Side-chain substitutions in a nanobody against a YokE-like PH domain

The target is a YokE-like PH domain-containing protein from Halobacteria.

Target sequence: MIDVPGSSDGSDAMHDDAPDSNPLVSCGFQDGTLHVYDERIHIERPGRSKFADKQIRIGDVRDITYEGRLVISYLQIEQAGVENDEGGFLSTPVDENTVHFGRGKRDCAKRARDAIRDAAELW

Starting nanobody, numbered sequentially along the chain: EVQLVESGGGLVQPGRSLTLSCAASGSTISNDVMGWYRQAPGKQRELVAAIEGSDPAAADSVKGRFTISRDNAKNSIYLQMNSLRPEDTALYYCARTDIANAGDVYWGQGTQVTVSS

Modelled complex:
């Protein structure tokens, strides 16, 4: 059914409450792809990642941190019931709710942060 | 396994220049953020300069004096240090930051730069 990569005619998937409805923002970071929907966040991880793909309900989001650093930046999602890694000055947090990116992805990361804050009503 | 070997350190007088080199072996570094850090005695290790692809950046403390560059054919990075000052005295480390692997940092063993009259 969806065996044709790159086909754009997948609009029918919306009517079945499928997780692949159009996201508000999608950002391809080096350690995972972050998709933001109005009711959930989906983190896709590459096969070499030490983390699995993850879904986070917007209602479980307590906060989101964007930290822009000179070498490596990150977004971290604080989720109810999930303990976040704190990181340090020379290291970044590493956990299932954190994605990392270089300077070229900062704009997408800021859009994702803002979309999550809007959806979770966090300001 | 990636190994990073720094060279080019030494004793220099204030106002002079040095070029540090860092050769990587074991794998290519073309997709990593490469950087130079330094640590003076009794101080925390601090970032000096970094390069992602062809996009260099320097810490404010050395901006305008130090320039990082990359030569992918030699699998190497360089730090051109101009107008050296005594406060630049430190052990200088080459580092590789692997963004795809959760931002792991791999360090060289360091090369000493001493700026003294």
């Amino acid at each position: 059914m969806i065996d044709v990569p790159g086909s754009s005619d997948g609009s029918d998937a919306m009517h079945d409450d499928a997780p692949d409805s159009n996201p508000l923002v999608s950002c391809g970071f080096q350690d995972g792809t972050l998709h933001v929907y109005d009711e959930r966040i989906h983190i896709e991880r590459p096969g070499r990642s030490k983390f699995a793909d993850k879904q986070i309900r917007i209602g479980d989001v307590r906060d989101i941190t964007y930290e822009g650093r000179l070498v490596i930046s990150y977004l971290q999602i604080e989720q109810a019931g999930v303990e976040n890694d704190e990181g340090g000055f020379l290291s970044t947090p590493v956990d299932e709710n954190t994605v990392h990116f270089g300077r070229g992805k900062r704009d997408c990361a800021k859009r994702a942060r803002d979309a999550i804050r809007d959806a979770a009503e966090l300001w | 396994e990636v190994q990073l070997v720094e060279s080019g350190g030494g004793l220099v007088q204030p106002g002079r220049s040095l070029t540090l080199s860092c050769a990587a072996s074991g794998s290519t570094i073309s997709n990593d953020v490469m950087g130079w850090y330094r640590q003076a005695p009794g101080k925390q290790r601090e970032l000096v300069a970094a390069i992602e692809g062809s996009d260099p950046a320097a810490a404010d403390s050395v901006k305008g004096r130090f320039t990082i560059s990359r030569d992918n054919a030699k699998n190497s990075i360089y730090l051109q240090m101009n107008s050296l000052r005594p406060e630049d005295t430190a052990l200088y480390y080459c580092a590789r930051t692997d963004i795809a692997n959760a931002g792991d940092v791999y360090w060289g063993q360091g090369t000493q730069v001493t700026v003294s009259s």

All structures and binding outcomes here are computational estimates, and none has been measured.

1. What happens when Ala102Leu puts a larger hydrophobic side chain into the binder's CDR3? Result: Predicted affinity falls sharply, and the starting design remains the parent. Ala102 rests against target Val94, whereas the leucine variant cannot be placed on the target with confidence. A site that accommodates a methyl group may lack room for a long, branched side chain.

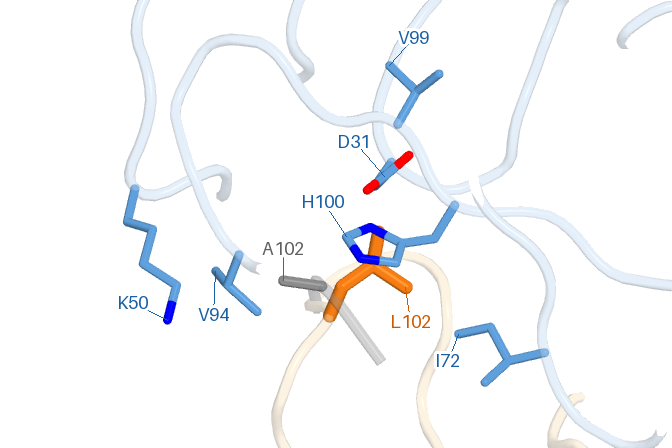
Ala102Leu laid onto the parent's pose near target Val94 and His100, with the old side chain gray, the new one orange and target residues blue. In every panel, a dashed line is a polar contact in that particular model; only those that persist from model to model count as bonds in the text.

2. How does Ala100His, two positions earlier in the same loop, compare with the parent? Result: It scores far below and is dropped. Ala100 touches target Gln30, but with histidine no reliable binding arrangement emerges. The rigid, polar ring may be a poor match in shape or chemistry, although there are no new contacts to confirm this.

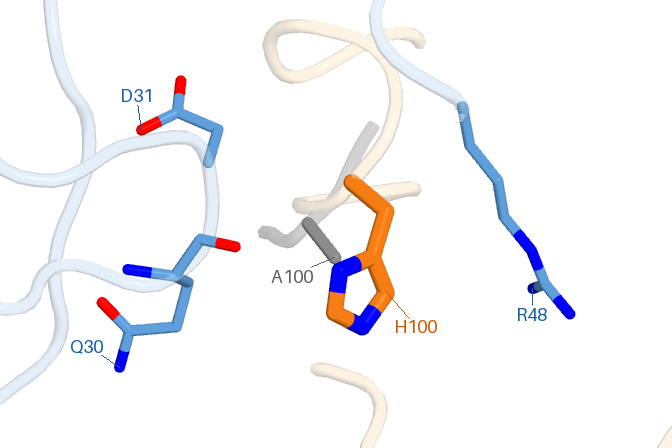
Ala100His with target Gln30, Asp31 and Arg48.

3. What does Ala58Tyr/Ala100Ile/Ala102Pro do, with one substitution in CDR2 and two in CDR3? Result: It is predicted to improve binding and becomes the parent. Ile100 trades alanine's contact with target Gln30 for packing against Pro46, Arg48 and Ser49 in a target loop, and Pro102 meets target Thr92 and His100 in place of Val94. Position 58 only grazes target Leu70 either way. Binder Asp98 gains a salt bridge to target Arg48, and binder Asn101 a hydrogen bond to that arginine's backbone, while some contacts go, including that of binder Ile99 with target Ile72. A better seated CDR3 is a plausible reason, but no single substitution can take the credit.

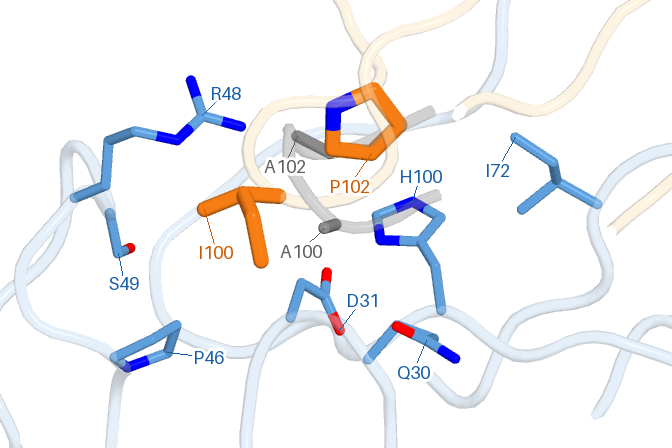
Ala100Ile and Ala102Pro with target Pro46, Arg48, Ser49 and His100.

4. Which way does Asp55Arg/Thr97Phe/Ile99Leu go, reversing a charge in CDR2 and reshaping CDR3? Result: The predicted effect is negative, so the parent stays. Asp55 forms a salt bridge with Arg103 in a target helix, while Arg55 merely brushes target Gly104. Phe97 adds target Val71 to threonine's contact with Ile72, and Leu99 stays against target Gln30, adding a hydrogen bond through its own backbone. Replacing an attractive pair with like charges probably outweighs these gains, though the substitutions are not tested separately.

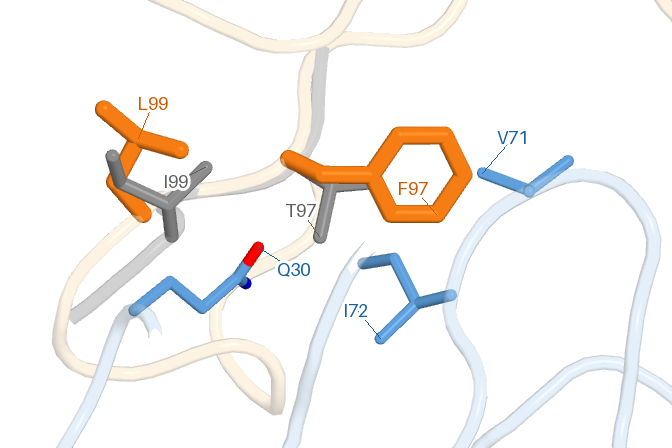
Ile99Leu and Thr97Phe with target Gln30, Val71 and Ile72.

5. What follows from Val33Asn/Ala59Met/Asp104Tyr, which alters all three CDRs? Result: Predicted affinity falls a long way, and none of these is kept. Val33 lies against target Ile72, whereas Asn33 contacts target Val71 and hydrogen-bonds to Gln30. Met59 loses alanine's faint contact with target Leu70. Tyr104 reaches target Val94 but offers target Lys50 only a hydrogen bond in place of a salt bridge. The whole binder shifts, and its Asp98 separates from target Arg48. Losing both charge pairs may be the main cost, but the movement makes blame hard to assign.

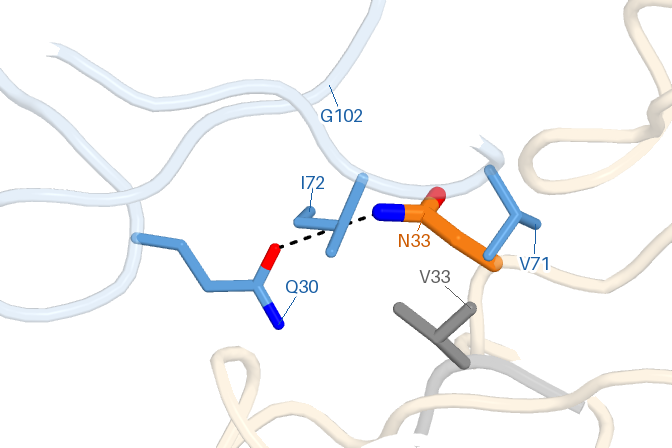
Val33Asn with target Gln30, Val71, Ile72 and Gly102.

6. Where does Thr28Ser/Ala57Ser/Thr97Phe land, again with one substitution per CDR? Result: It scores far below the parent and is set aside. Position 28 has no stable contact before or after. Ser57 keeps alanine's packing against target Leu70 and adds a hydrogen bond to target Arg103, while Phe97, like threonine, touches target Ile72. These contacts do not explain the loss. Thr97Phe also appears in round 4, which makes it suspect without isolating it.

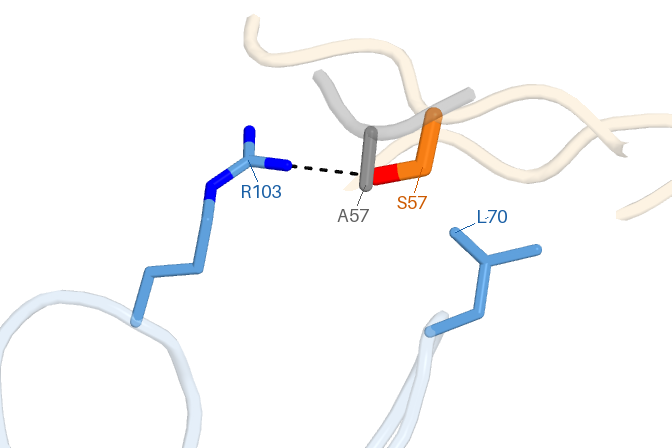
Ala57Ser with target Leu70 and Arg103.

7. What is the effect of Ile100Val, which shortens a CDR3 side chain by one carbon? Result: Predicted affinity is essentially unchanged, and the parent keeps isoleucine. Both residues fit against target Pro46, Arg48 and Ser49. Both are also hydrophobic and branch close to the backbone, so that shared character seems to matter more than the extra carbon.

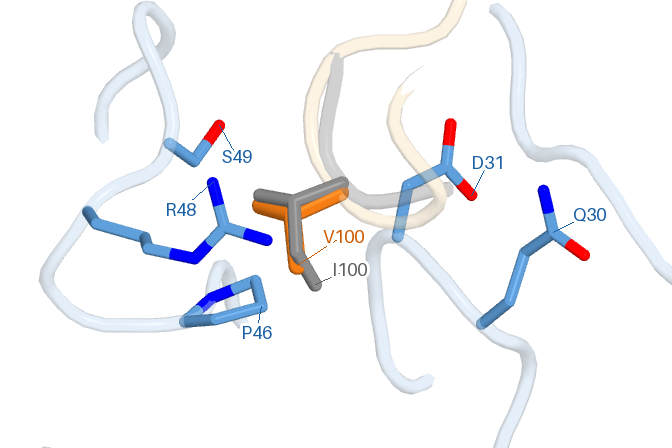
Ile100Val with target Pro46, Arg48 and Ser49.

8. How does Tyr58Ala/Ile99Met fare, returning a CDR2 position to alanine and putting an unbranched chain in CDR3? Result: Predicted affinity rises, and both substitutions are carried forward. Ala58, like tyrosine, hardly reaches target Leu70, so the ring appears dispensable. Met99 keeps isoleucine's contact with target Gln30 and also reaches target Ile72, while binder Glu52 gains a hydrogen bond to the same glutamine. Flexible methionine may follow this surface more easily, though removing the tyrosine could contribute too.

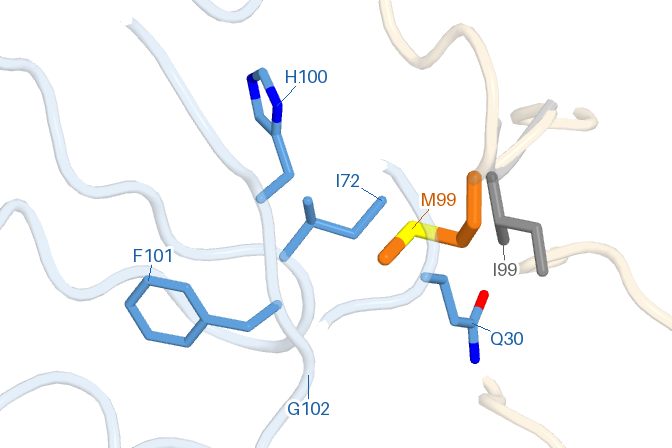
Ile99Met with target Gln30, Ile72 and His100.

9. What comes of Asp55Phe/Asp98Tyr, which exchanges acids in CDR2 and CDR3 for aromatic rings? Result: The pair is predicted to impair binding severely and is not kept. In the parent, Asp55 pairs with target Arg103 and Asp98 with target Arg48. Neutral rings cannot make these salt bridges, and the variant has no dependable position on the target. At least one charge pair is probably important, although the added bulk may also interfere.

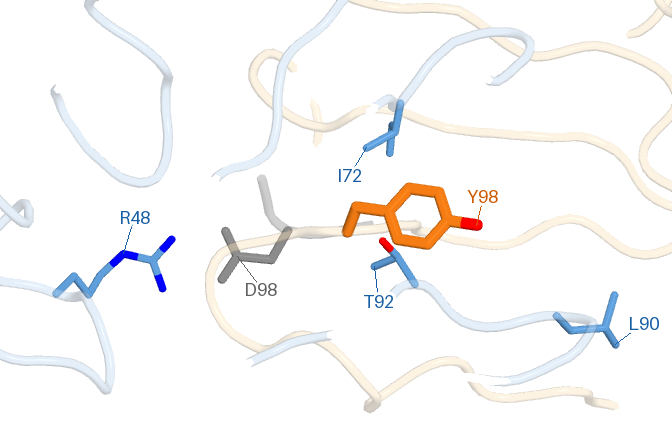
Asp98Tyr laid onto the parent's pose, with target Arg48, Ile72, Leu90 and Thr92.

10. What about Ala50Phe/Glu52Tyr/Pro102His, with two aromatic side chains in CDR2 and one in CDR3? Result: The predicted effect is strongly negative, and the parent stands. Phe50 touches target Val71 as alanine does. Tyr52 gives up the hydrogen bond to target Gln30 and lies against target Val71, Ile72 and Gly102. His102 exchanges target Asp31 for Val94 and adds a hydrogen bond to its contact with target His100. Meanwhile, binder Gln44, Leu47 and Thr97 lose their hold on target Phe89, Leu70 and Ile72, respectively. The larger residues may make local contacts at the expense of the surrounding fit.

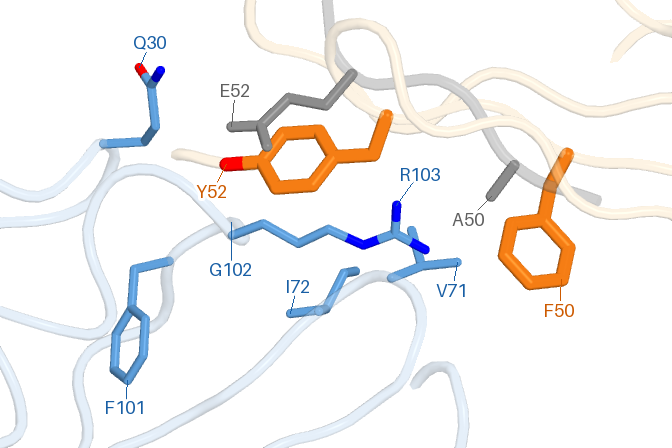
Glu52Tyr and Ala50Phe with target Gln30, Val71, Ile72 and Gly102.

11. How does the design respond to Asp104Met, near the end of CDR3? Result: It scores below the parent, so aspartate stays. Asp104 makes a salt bridge with target Lys50, whereas methionine finds no lasting partner, and binder Asn101 also loses its packing against that lysine. Because this substitution comes alone, it is more direct evidence than round 5 that a negative charge suits the position.

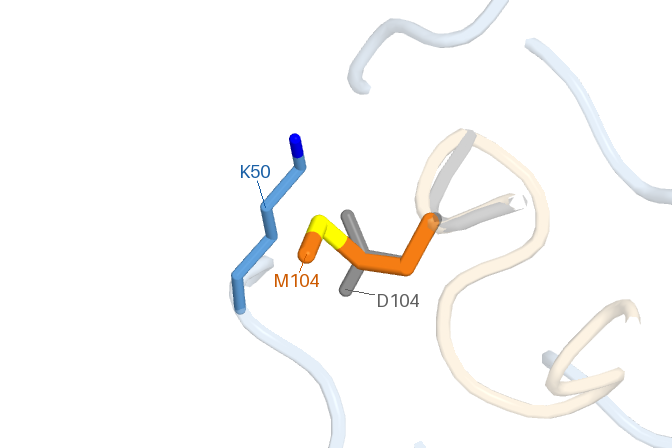
Asp104Met with target Lys50.

12. What happens with Ala50Tyr/Pro102Glu, an aromatic ring in CDR2 and an acid in CDR3? Result: Predicted affinity falls steeply, and both are discarded. The parent's Ala50 sits against target Val71, and its Pro102 against target Asp31 and His100. The variant yields no trustworthy model of the complex. Tyrosine may crowd the valine and glutamate may repel the aspartate, but this round cannot separate those possibilities.

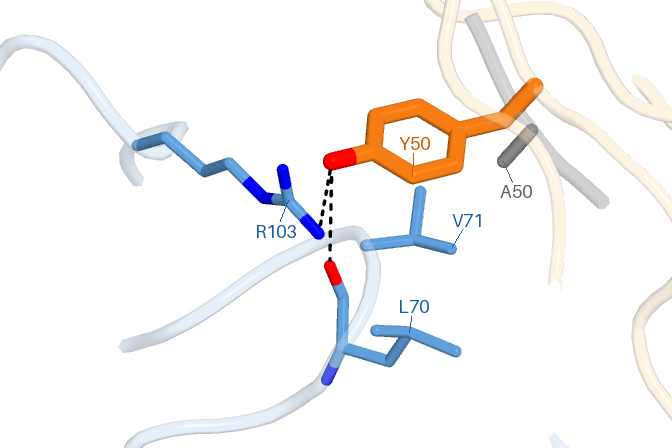
Ala50Tyr with target Leu70, Val71 and Arg103.

13. What does Ala57Tyr do on its own in CDR2? Result: It is predicted to impair binding, and alanine is retained. Tyr57 preserves the contact with target Leu70 and extends to target Arg103, yet binder Glu52 loses its hydrogen bond to target Gln30. The ring may disturb the neighboring polar side chains enough to outweigh its extra packing.

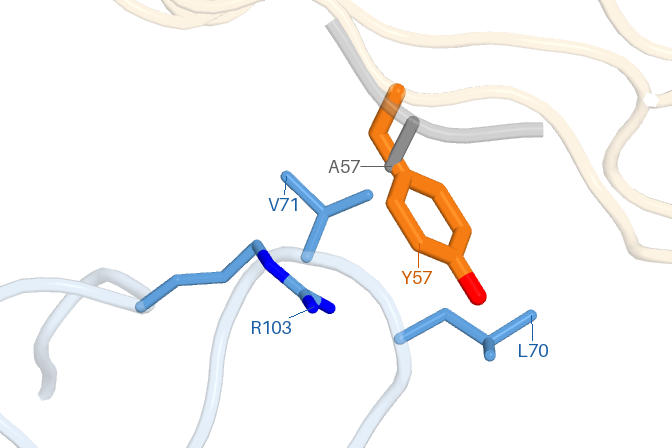
Ala57Tyr with target Leu70, Val71 and Arg103.

14. Which way does Val33Pro, in CDR1, move the prediction? Result: The variant scores above the parent and replaces it. Proline rests against target Ile72 just as valine does, and the visible change is at binder Glu52. That residue releases target Gln30, settles against target Val71, hydrogen-bonds to the backbone of target Ile72 and forms a salt bridge with target Arg103. Proline restricts the backbone while staying nonpolar, so it may help indirectly by positioning the adjacent loop.

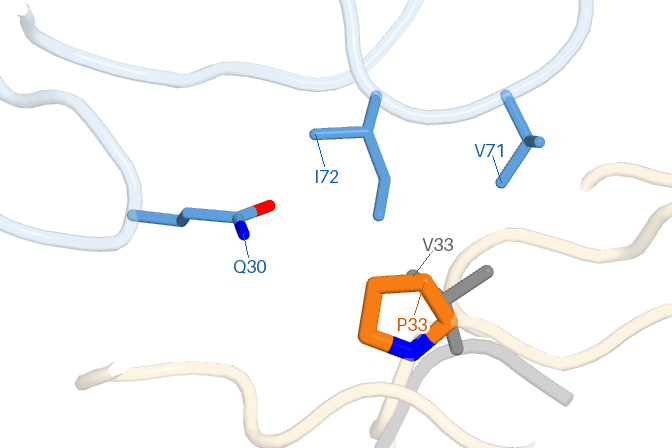
Val33Pro with target Gln30, Val71 and Ile72.

15. How does Ala57Asn/Met99Leu, in CDR2 and CDR3, compare with this parent? Result: Predicted affinity falls, and neither substitution is adopted. Leu99 reproduces methionine's packing and backbone hydrogen bond with target Gln30. Asn57 keeps target Leu70 and also touches target Arg103, but that arginine loses its salt bridge with binder Glu52 and its hydrogen bond with the backbone of binder Asp55. Disruption around the arginine is a likely explanation, though a cost from leucine cannot be excluded.

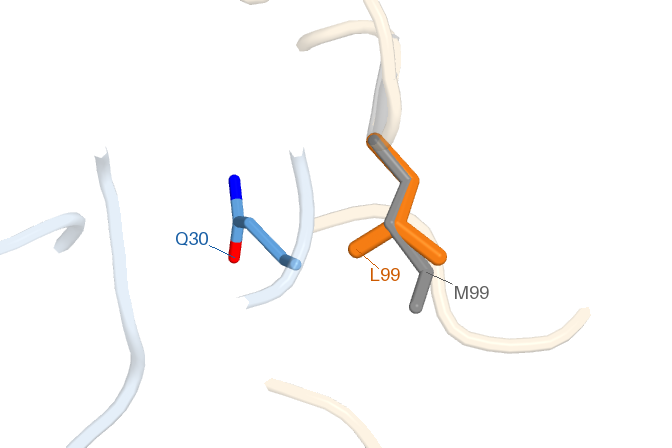
Met99Leu with target Gln30.

16. What is the effect of Ile100Asp, which places a negative charge in CDR3? Result: The variant scores far below the parent, which is kept. Ile100 nestles against target Pro46, Arg48 and Ser49, while the aspartate variant cannot be positioned with any certainty. A nearby arginine does not guarantee a useful salt bridge, and this one already pairs with binder Asp98. With valine tolerated and histidine disfavored, the site appears to prefer a branched, nonpolar side chain.

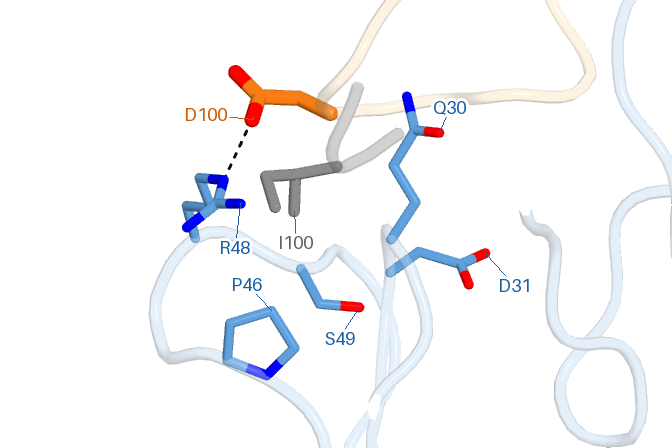
Ile100Asp with target Asp31, Pro46, Arg48 and Ser49.

The best design overall comes from round 14 and carries Val33Pro/Ile99Met/Ala100Ile/Ala102Pro. It scores far above the starting nanobody, and its interface is predicted with confidence.

Its sequence: EVQLVESGGGLVQPGRSLTLSCAASGSTISNDPMGWYRQAPGKQRELVAAIEGSDPAAADSVKGRFTISRDNAKNSIYLQMNSLRPEDTALYYCARTDMINPGDVYWGQGTQVTVSS

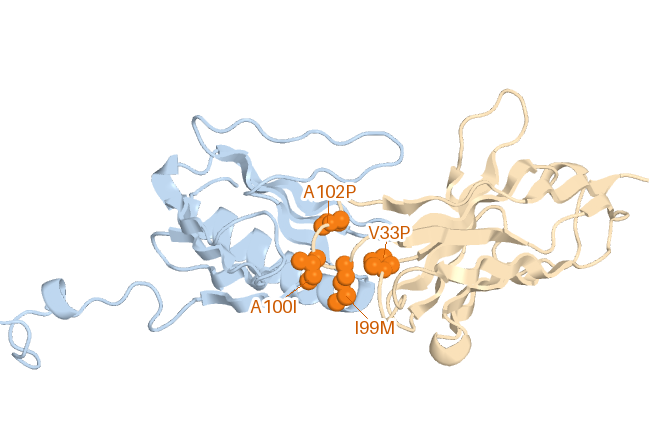
The whole final complex, with the target pale blue, the binder pale orange and the side chains that differ from the start as orange spheres.

What, then, does this target want from a binder? The predictions favor acidic side chains facing its positive charges: binder Glu52 and Asp55 at target Arg103, Asp98 at target Arg48, and Asp104 at target Lys50. Every variant that replaces one of these acids scores below its parent, although only position 104 is tested alone.

They also favor nonpolar side chains of well-matched shape. In the binder, that means isoleucine or valine at 100 against target Pro46, Arg48 and Ser49, and proline at 33 against target Ile72. Binder Met99 at target Gln30 and binder Pro102 at target His100 are supported only as parts of combinations. Binder Asn101 adds hydrogen bonds to the target backbone at Arg48 and Lys50. The framework, never varied here, also takes part, with Tyr37 and Arg45 against target Leu90, Gln44 against target Phe89, and Leu47 against target Leu70.

The predictions argue against histidine or aspartate at binder position 100, leucine at 102 and tyrosine at 57. Combined substitutions cast less certain doubt on aromatic rings at 50 and 97, polar residues at 57, and histidine or glutamate at 102. Added contacts often accompany lower predicted affinity, so the favored binder keeps Ala50, Ala57 and Thr97 small and leaves its salt bridges intact.